Fitting a nanobody to a bacterial DUF3791 protein

A protein surface that mixes charged side chains with greasy ones poses an awkward problem. Covering the greasy parts pays, but covering a charge strips away its water and usually calls for a partner in return. The helices and loops of this bacterial DUF3791 domain-containing protein present such a mixture to our binder, a nanobody of 124 residues. All the structures and outcomes here come from a computer model, so they are plausible predictions that no experiment has checked.

The target sequence: MNANPILLQKKYARVIEAFAQKAGLTLDNALDYFYHSEVYRLVREGVSDMHCMSDAYLADELMEEYQNG

The starting nanobody: QVQLQESGGGLVQPGGSLRLSCAASGRDFSYYDMGWFRQAPGKGREFVASITADGGSTDYTDSVKGRFTISRDNAKNTMYLQMNNLKPEDTATYYCARIDYRYGGTVADVEDHWGQGTQVTVSS

Folding the sequences together gives this model.
Amino acid sequence: MNANPILLQKKYARVIEAFAQKAGLTLDNALDYFYHSEVYRLVREGVSDMHCMSDAYLADELMEEYQNG
Amino acid sequence: QVQLQESGGGLVQPGGSLRLSCAASGRDFSYYDMGWFRQAPGKGREFVASITADGGSTDYTDSVKGRFTISRDNAKNTMYLQMNNLKPEDTATYYCARIDYRYGGTVADVEDHWGQGTQVTVSS
Repeated sequence: MNANPILLQKKYARVIEAFAQKAGLTLDNALDYFYHSEVYRLVREGVSDMHCMSDAYLADELMEEYQNG
Repeated sequence: QVQLQESGGGLVQPGGSLRLSCAASGRDFSYYDMGWFRQAPGKGREFVASITADGGSTDYTDSVKGRFTISRDNAKNTMYLQMNNLKPEDTATYYCARIDYRYGGTVADVEDHWGQGTQVTVSS
């Protein structure tokens, strides 16, 4: 089948870049935070359409988690 | 849920062009990365092209690069696929759908209802 993991890698990179800008973090720190976040788990598991949401939506959700947690 | 309707297919000669449209209703289209998929007779559904929710990034399967252009108009809740230099191997039913990133971003969201699609036939 025509699976192409590059789209997923590009998606995550865009989300991480948007989050880093919002939070004032380096890309390395934003990357580390994202991959340990609840948002990442929800996207991976497909909870509440998170797996289909825009970069901006996910970055906002990640910022909310960062600020509250 | 978002509701999607494909149109614009037809019969064209090799080398010809078609422009497909995907009209969305219900939910705000701008929340979703979208894609075009196609299914030829006797084959599984395959990824053709994708575009991010804001239109800022696009991707294509190798066999259509340089010939197909995906675009979207969020004000009209519509996505397009401009297909140039069509070849017989492009013959398929074309579908639009949200991109499901759980499976590497090349699978349409399994919860979307697949419509009838729009048929593209490239034949002399």

Residues are numbered sequentially along each chain, without antibody numbering. Every substitution is in the nanobody, and each trial is built on and compared with the running best, initially the starting design.

What happens with Ser57Asp in CDR2, plus Arg102Asp and Gly105Leu in CDR3? The starting design has no reliable placement on the target, so the old residues have no known partners. The trio is predicted to diminish binding. The variant's placement is also uncertain, leaving no contacts to explain the loss.

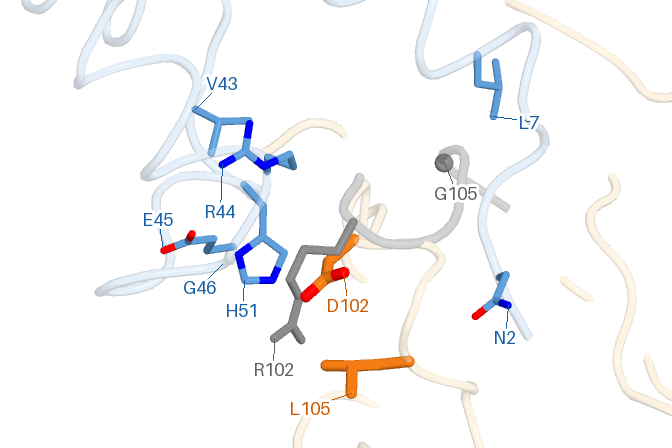
Arg102Asp and Gly105Leu near target Arg44, Glu45 and His51, with old side chains gray, new ones orange and target residues blue. Here and below, any dashes link polar atoms that lie close in one sampled model; only those that persist from model to model count as bonds in the text.

How about Ile99Leu in CDR3, where the isoleucine likewise has no established partner? Predicted binding stays about the same, and the starting design is kept. No dependable pose emerges, and swapping one greasy isomer for another may simply change too little.

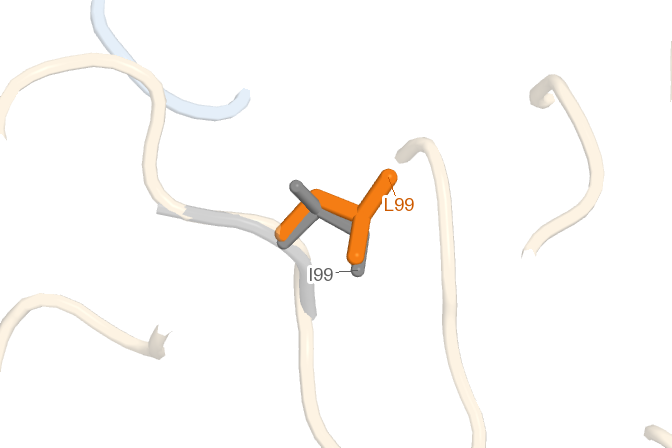
Ile99Leu, with no target residue close enough to draw.

What do Tyr32Phe in CDR1 and Arg102Val and Gly104Ser in CDR3 do, at positions with no known contacts? Together they are predicted to diminish binding. They remove a hydroxyl, a charge and some flexibility, but with the pose unresolved, none can be singled out.

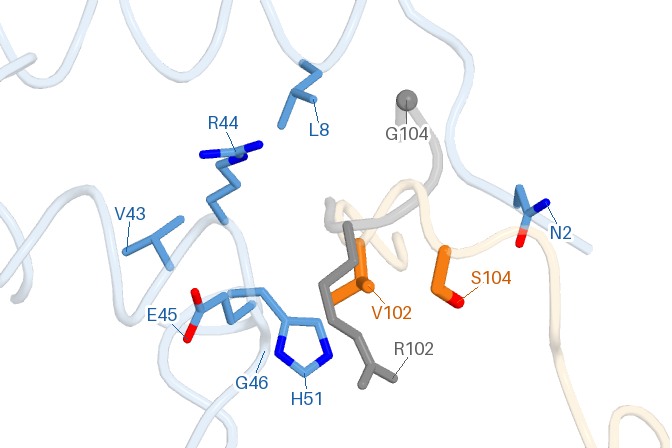
Arg102Val and Gly104Ser near target Asn2, Arg44 and His51.

And Arg102Thr alone, with the arginine's partners still unknown? The model predicts diminished binding. There is no trustworthy pose to inspect, but every replacement of Arg102 so far has accompanied a loss, suggesting that its length or positive charge is useful.

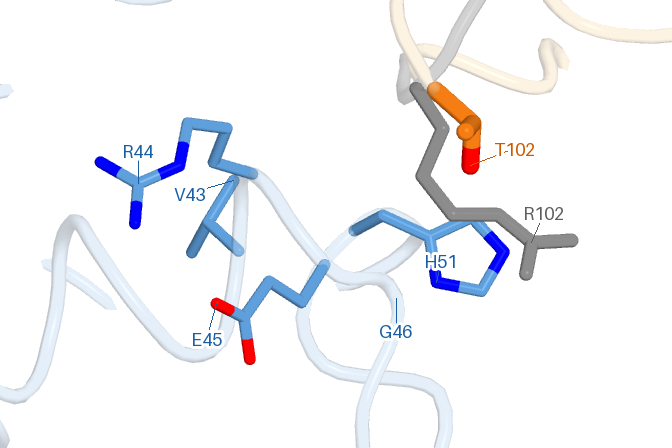
Arg102Thr near target Arg44, Glu45 and His51.

What comes of Asp33Arg in CDR1 with Ile99Leu and Gly104Arg, again without known contacts? This set is predicted to diminish binding, and its placement remains unclear. Ile99Leu was neutral alone, so suspicion falls on the added arginines, singly or together.

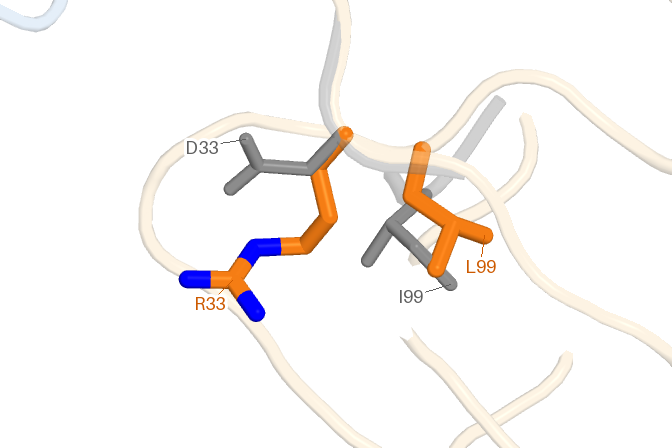
Asp33Arg and Ile99Leu in superimposed designs, with no target residue close enough to draw.

What if two tyrosines with no established partners change, through Tyr31Leu in CDR1 and Tyr101Trp in CDR3? The pair is predicted to boost binding and becomes the running best, now with a credible pose. Trp101 lies against the target's Leu7, Leu8, Lys11 and His51, and its backbone hydrogen-bonds to that of His51. Leu31 makes a backbone hydrogen bond with target Ser54. The broad indole ring plausibly suits the leucines and the greasy stem of the lysine, though the two substitutions share the credit.

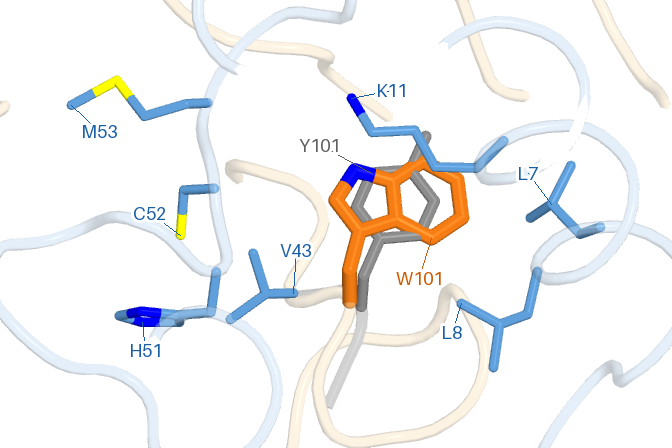
Tyr101Trp with target Leu7, Leu8, Lys11 and His51.

How do Thr52Ser in CDR2 and Ile99Phe and Tyr103Pro in CDR3 fare? The old residues only graze the target: Thr52 at Arg14 and Asp55, Ile99 at His51 and Cys52, and Tyr103 at Ala3. The combination is predicted to boost binding greatly and is carried forward.

Ser52 has no steady partner, but Phe99 rests on target Leu7 and Pro103 on target Arg44. Elsewhere, Asp33 gains a backbone hydrogen bond with target Cys52, Ser57 meets target Arg14, and Trp101 gains a hydrogen bond, involving backbone, to target Tyr12. Arg102 leaves target Gly46, and Gly104 loses its backbone bond to target Asn4. Proline's stiffness and phenylalanine's bulk may reshape CDR3 into a closer fit, although neither is tested alone.

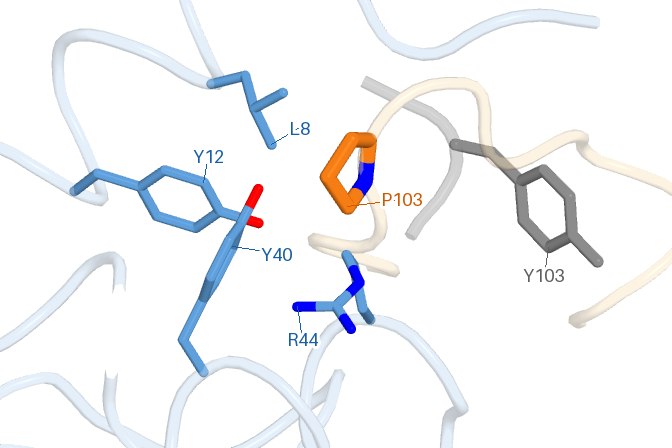
Tyr103Pro in superimposed designs, with target Leu8, Tyr12, Tyr40 and Arg44.

What about Leu31Ile, Trp101Tyr and, also in CDR3, Val107Gln? Leu31 bonds to the target's Ser54 backbone, Trp101 covers the patch around Leu7 and His51, and Val107 touches target Met1. A large drop in binding is predicted. Tyr101 keeps the hydrogen bonds but no longer presses against Leu7 or His51, and Gln107 lets go of Met1. Ile31 adds contact with target Met53 and Asp33 gains a salt bridge to target Arg14, yet these apparently cannot offset the lost nonpolar contact.

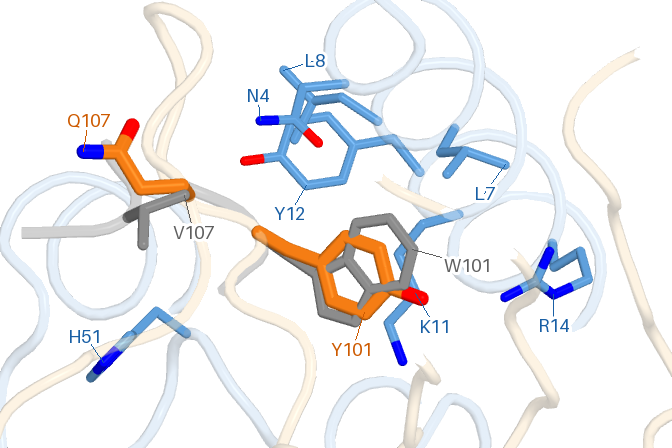
Trp101Tyr and Val107Gln with target Leu7, Leu8, Lys11 and His51.

What does Gly104Ser do alone, where the glycine just brushes target Asn2? It is predicted to boost binding and joins the running best. Ser104 has no lasting target contact, so the interface does not explain the gain; serine may make the loop less floppy. The same substitution was part of an earlier losing trio, which shows how little a group reveals about each member.

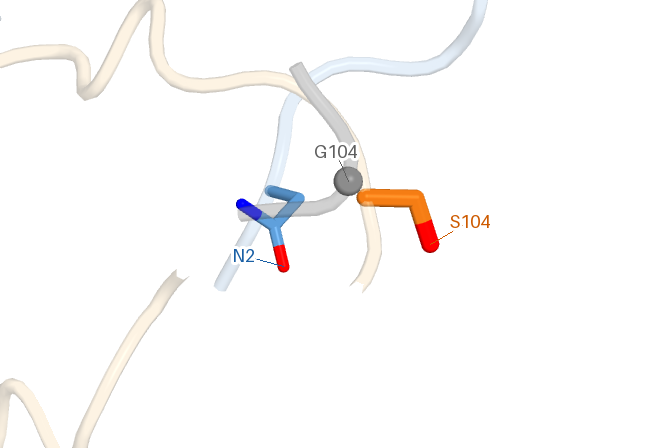
Gly104Ser near target Asn2.

What follows from Leu31Val, Ser57Gly and Phe99Leu? Leu31 has its backbone bond to target Ser54, Ser57 leans on target Arg14, and Phe99 now sits against target Ala3. The model expects sharply diminished binding. Val31 keeps the bond and touches target Met53, Gly57 loses Arg14, and Leu99 shifts to target Met1. Smaller side chains may loosen the fit. Both isoleucine and valine at 31 have now appeared in losing sets, though never alone.

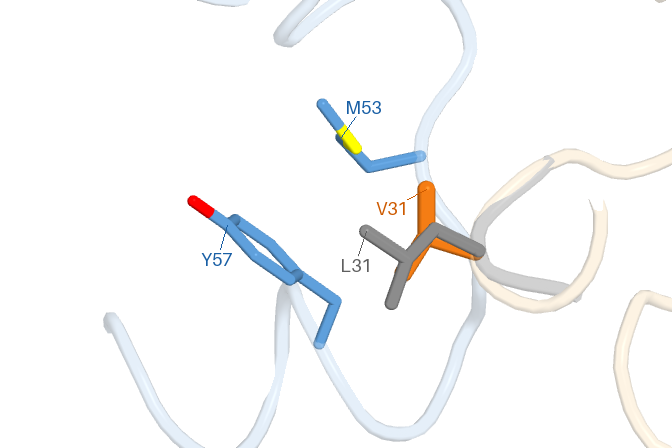
Leu31Val with target Met53 and Tyr57.

What is the effect of Asp33Gly? Asp33 forms a salt bridge with target Lys11 and a backbone hydrogen bond with Cys52, but also sits near the like charge of target Asp55. This single substitution is predicted to diminish binding severely, and the pose becomes unreliable. The salt bridge probably outweighs the repulsion, and glycine may also slacken the backbone that meets Cys52.

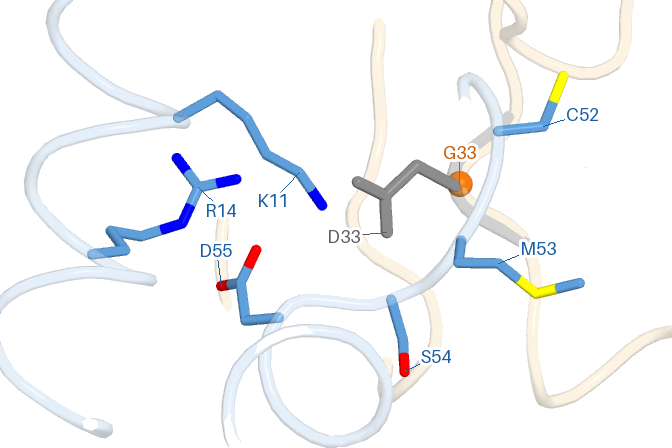
Asp33Gly in superimposed designs, with target Lys11, Cys52 and Asp55.

How does the design respond to Asp33Pro, Phe99Ser and Ser104Asn? Asp33 pairs with target Lys11 and Cys52, Phe99 touches target Ala3, and Ser104 has no steady partner. Predicted binding falls steeply, with no credible pose. Proline lacks both a charge and a backbone NH, while serine gives up the ring at 99, and either could contribute.

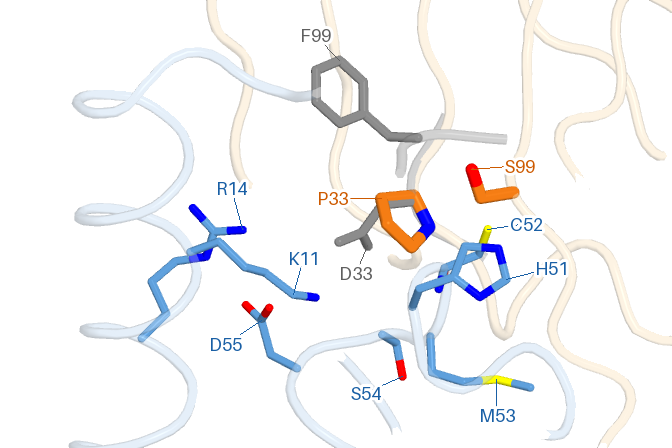
Asp33Pro and Phe99Ser in superimposed designs, with target Lys11, His51 and Cys52.

What about Asp33Gln with Arg98Pro, at the base of CDR3? Asp33 pairs with target Lys11, while Arg98 bridges to target Asp49 and rests on Cys52. The pair is predicted to diminish binding greatly. No firm placement remains, plausibly because neither new residue can form a salt bridge.

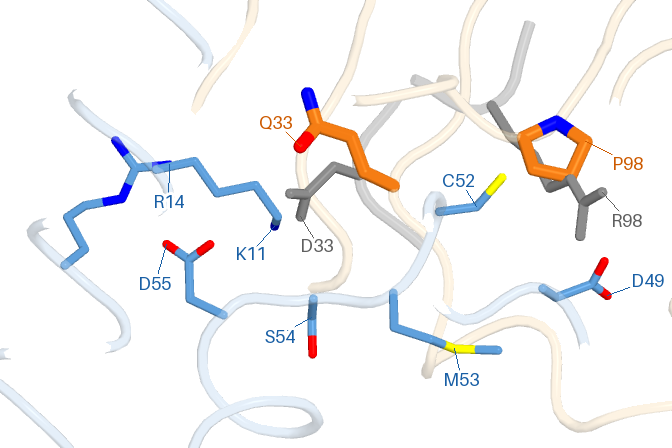
Asp33Gln and Arg98Pro with target Lys11, Asp49 and Cys52.

Where do Arg27Asn in CDR1, Asp33Pro and Asp59Phe in CDR2 lead? Arg27 skims target Asp49, Asp33 engages target Lys11, and Asp59 touches target Leu7 while bridging to Lys10. Much diminished binding is predicted, and the pose is unresolved. The neighboring target lysines both lose their acidic partners, a likely cost.

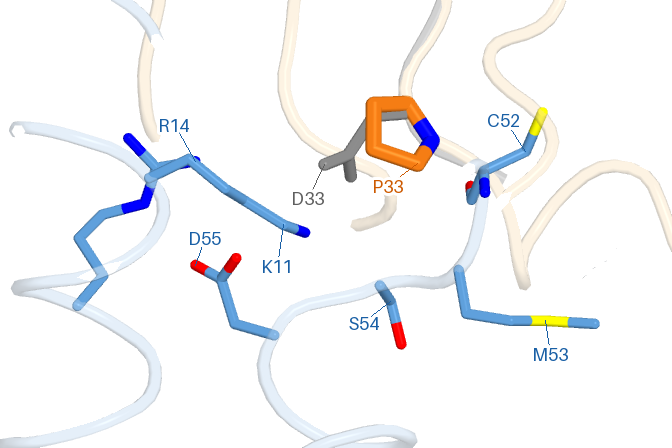
Asp33Pro in superimposed designs, with target Lys11, Arg14 and Cys52.

How do Asp100Tyr, Gly105Leu and Thr106Asn play out in CDR3? Asp100 lies against target His51, Gly105 has no regular partner, and Thr106 grazes target Asn2 and Arg44. They are predicted to diminish binding heavily. Without a dependable pose the cause is unclear, though the added bulk may distort the loop that carries Trp101.

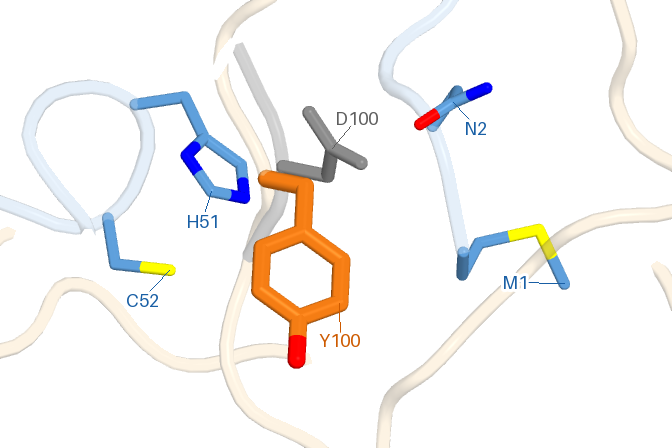
Asp100Tyr with target Met1, Asn2, His51 and Cys52.

What happens with Asp33His, Ser57Asn and Asp59Thr? The old residues meet the target's Lys11, Arg14 and Lys10, respectively, among other partners. The predicted loss of binding is large. The nanobody adopts a different pose, with His33 and Asn57 hydrogen-bonding to target Asp28, and Thr59 against target Leu31 and Asp32. Removing both acids probably erases its preference for the positively charged helix.

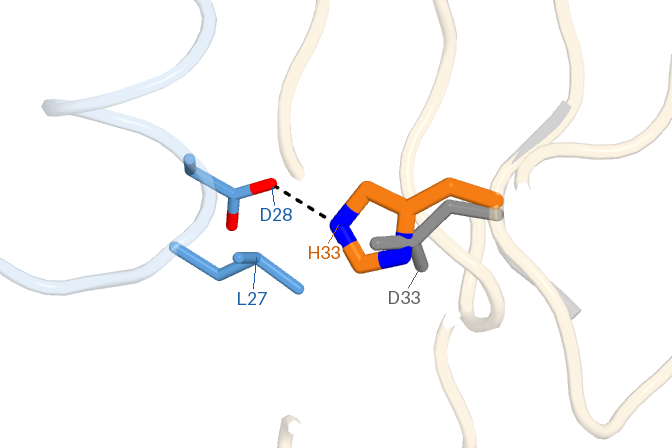
Asp33His in superimposed designs, with target Leu27 and Asp28.

What do Arg98Val, Asp100Asn and Pro103Thr do? Arg98 engages target Asp49 and Cys52, Asp100 touches target His51, and Pro103 rests on target Arg44. The set is predicted to diminish binding markedly and leaves no convincing pose. Losing the salt bridge and loosening the loop are both plausible causes.

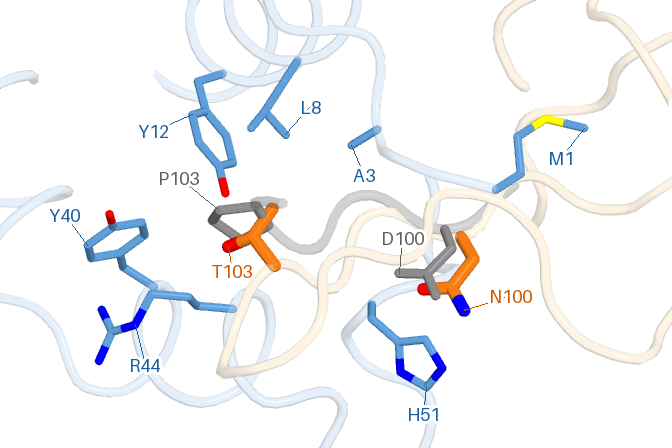
Pro103Thr and Asp100Asn with target Tyr40, Arg44 and His51.

And Ala53Gln in CDR2, where the alanine sits against target Ser54? On its own, it is predicted to diminish binding greatly. Gln53 still touches Ser54 and Pro103 picks up target Tyr40, but Leu31 loses its backbone bond to Ser54 and Ser57 loses target Arg14. The longer side chain seems to wedge this edge of the interface open.

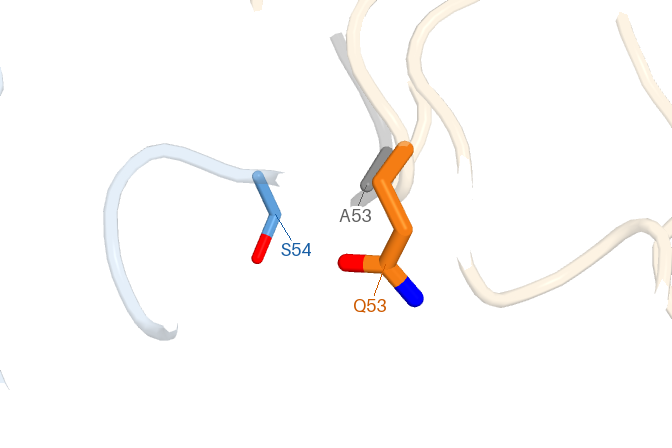
Ala53Gln with target Ser54.

The best design overall carries Tyr31Leu, Thr52Ser, Ile99Phe, Tyr101Trp, Tyr103Pro and Gly104Ser. It has a confidently modelled interface and is predicted to bind far better than the starting nanobody.

Its sequence: QVQLQESGGGLVQPGGSLRLSCAASGRDFSLYDMGWFRQAPGKGREFVASISADGGSTDYTDSVKGRFTISRDNAKNTMYLQMNNLKPEDTATYYCARFDWRPSGTVADVEDHWGQGTQVTVSS

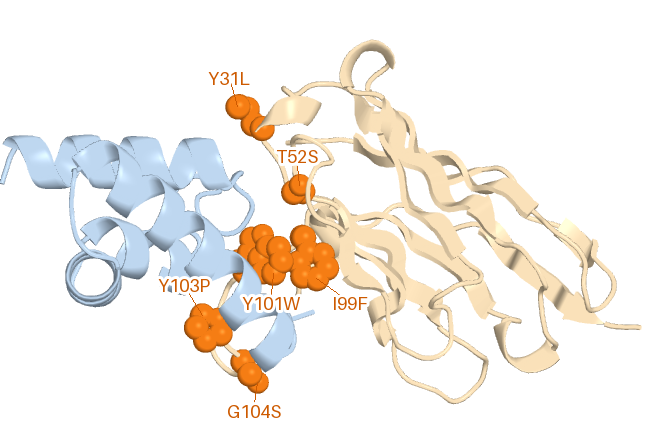
The final complex, with the target pale blue, the nanobody pale orange and side chains that differ from the start as orange spheres.

The predictions favor a large aromatic residue, tryptophan at 101, against the target's Ala3, Leu7, Leu8, Lys11 and His51, with matching charges around it: Asp33 for target Lys11, Asp59 for target Lys10 and Arg98 for target Asp49. Of these charges, only Asp33 is tested alone. Backbone hydrogen bonds from nanobody positions 31, 33 and 101 hold the target's loop at Ser54, Cys52 and His51.

In CDR3, the predictions also favor Phe99 against target Ala3, Arg102 and Pro103 against target Arg44, and serine over glycine at 104. Framework residues add nonpolar cover, with Phe37 and the stem of Arg45 on target Met1, and Phe47 on target Leu7. The changes to avoid appear to be stripping the paired charges, shrinking the rings at 99 and 101, and putting a long side chain at 53, where a small alanine fits against target Ser54.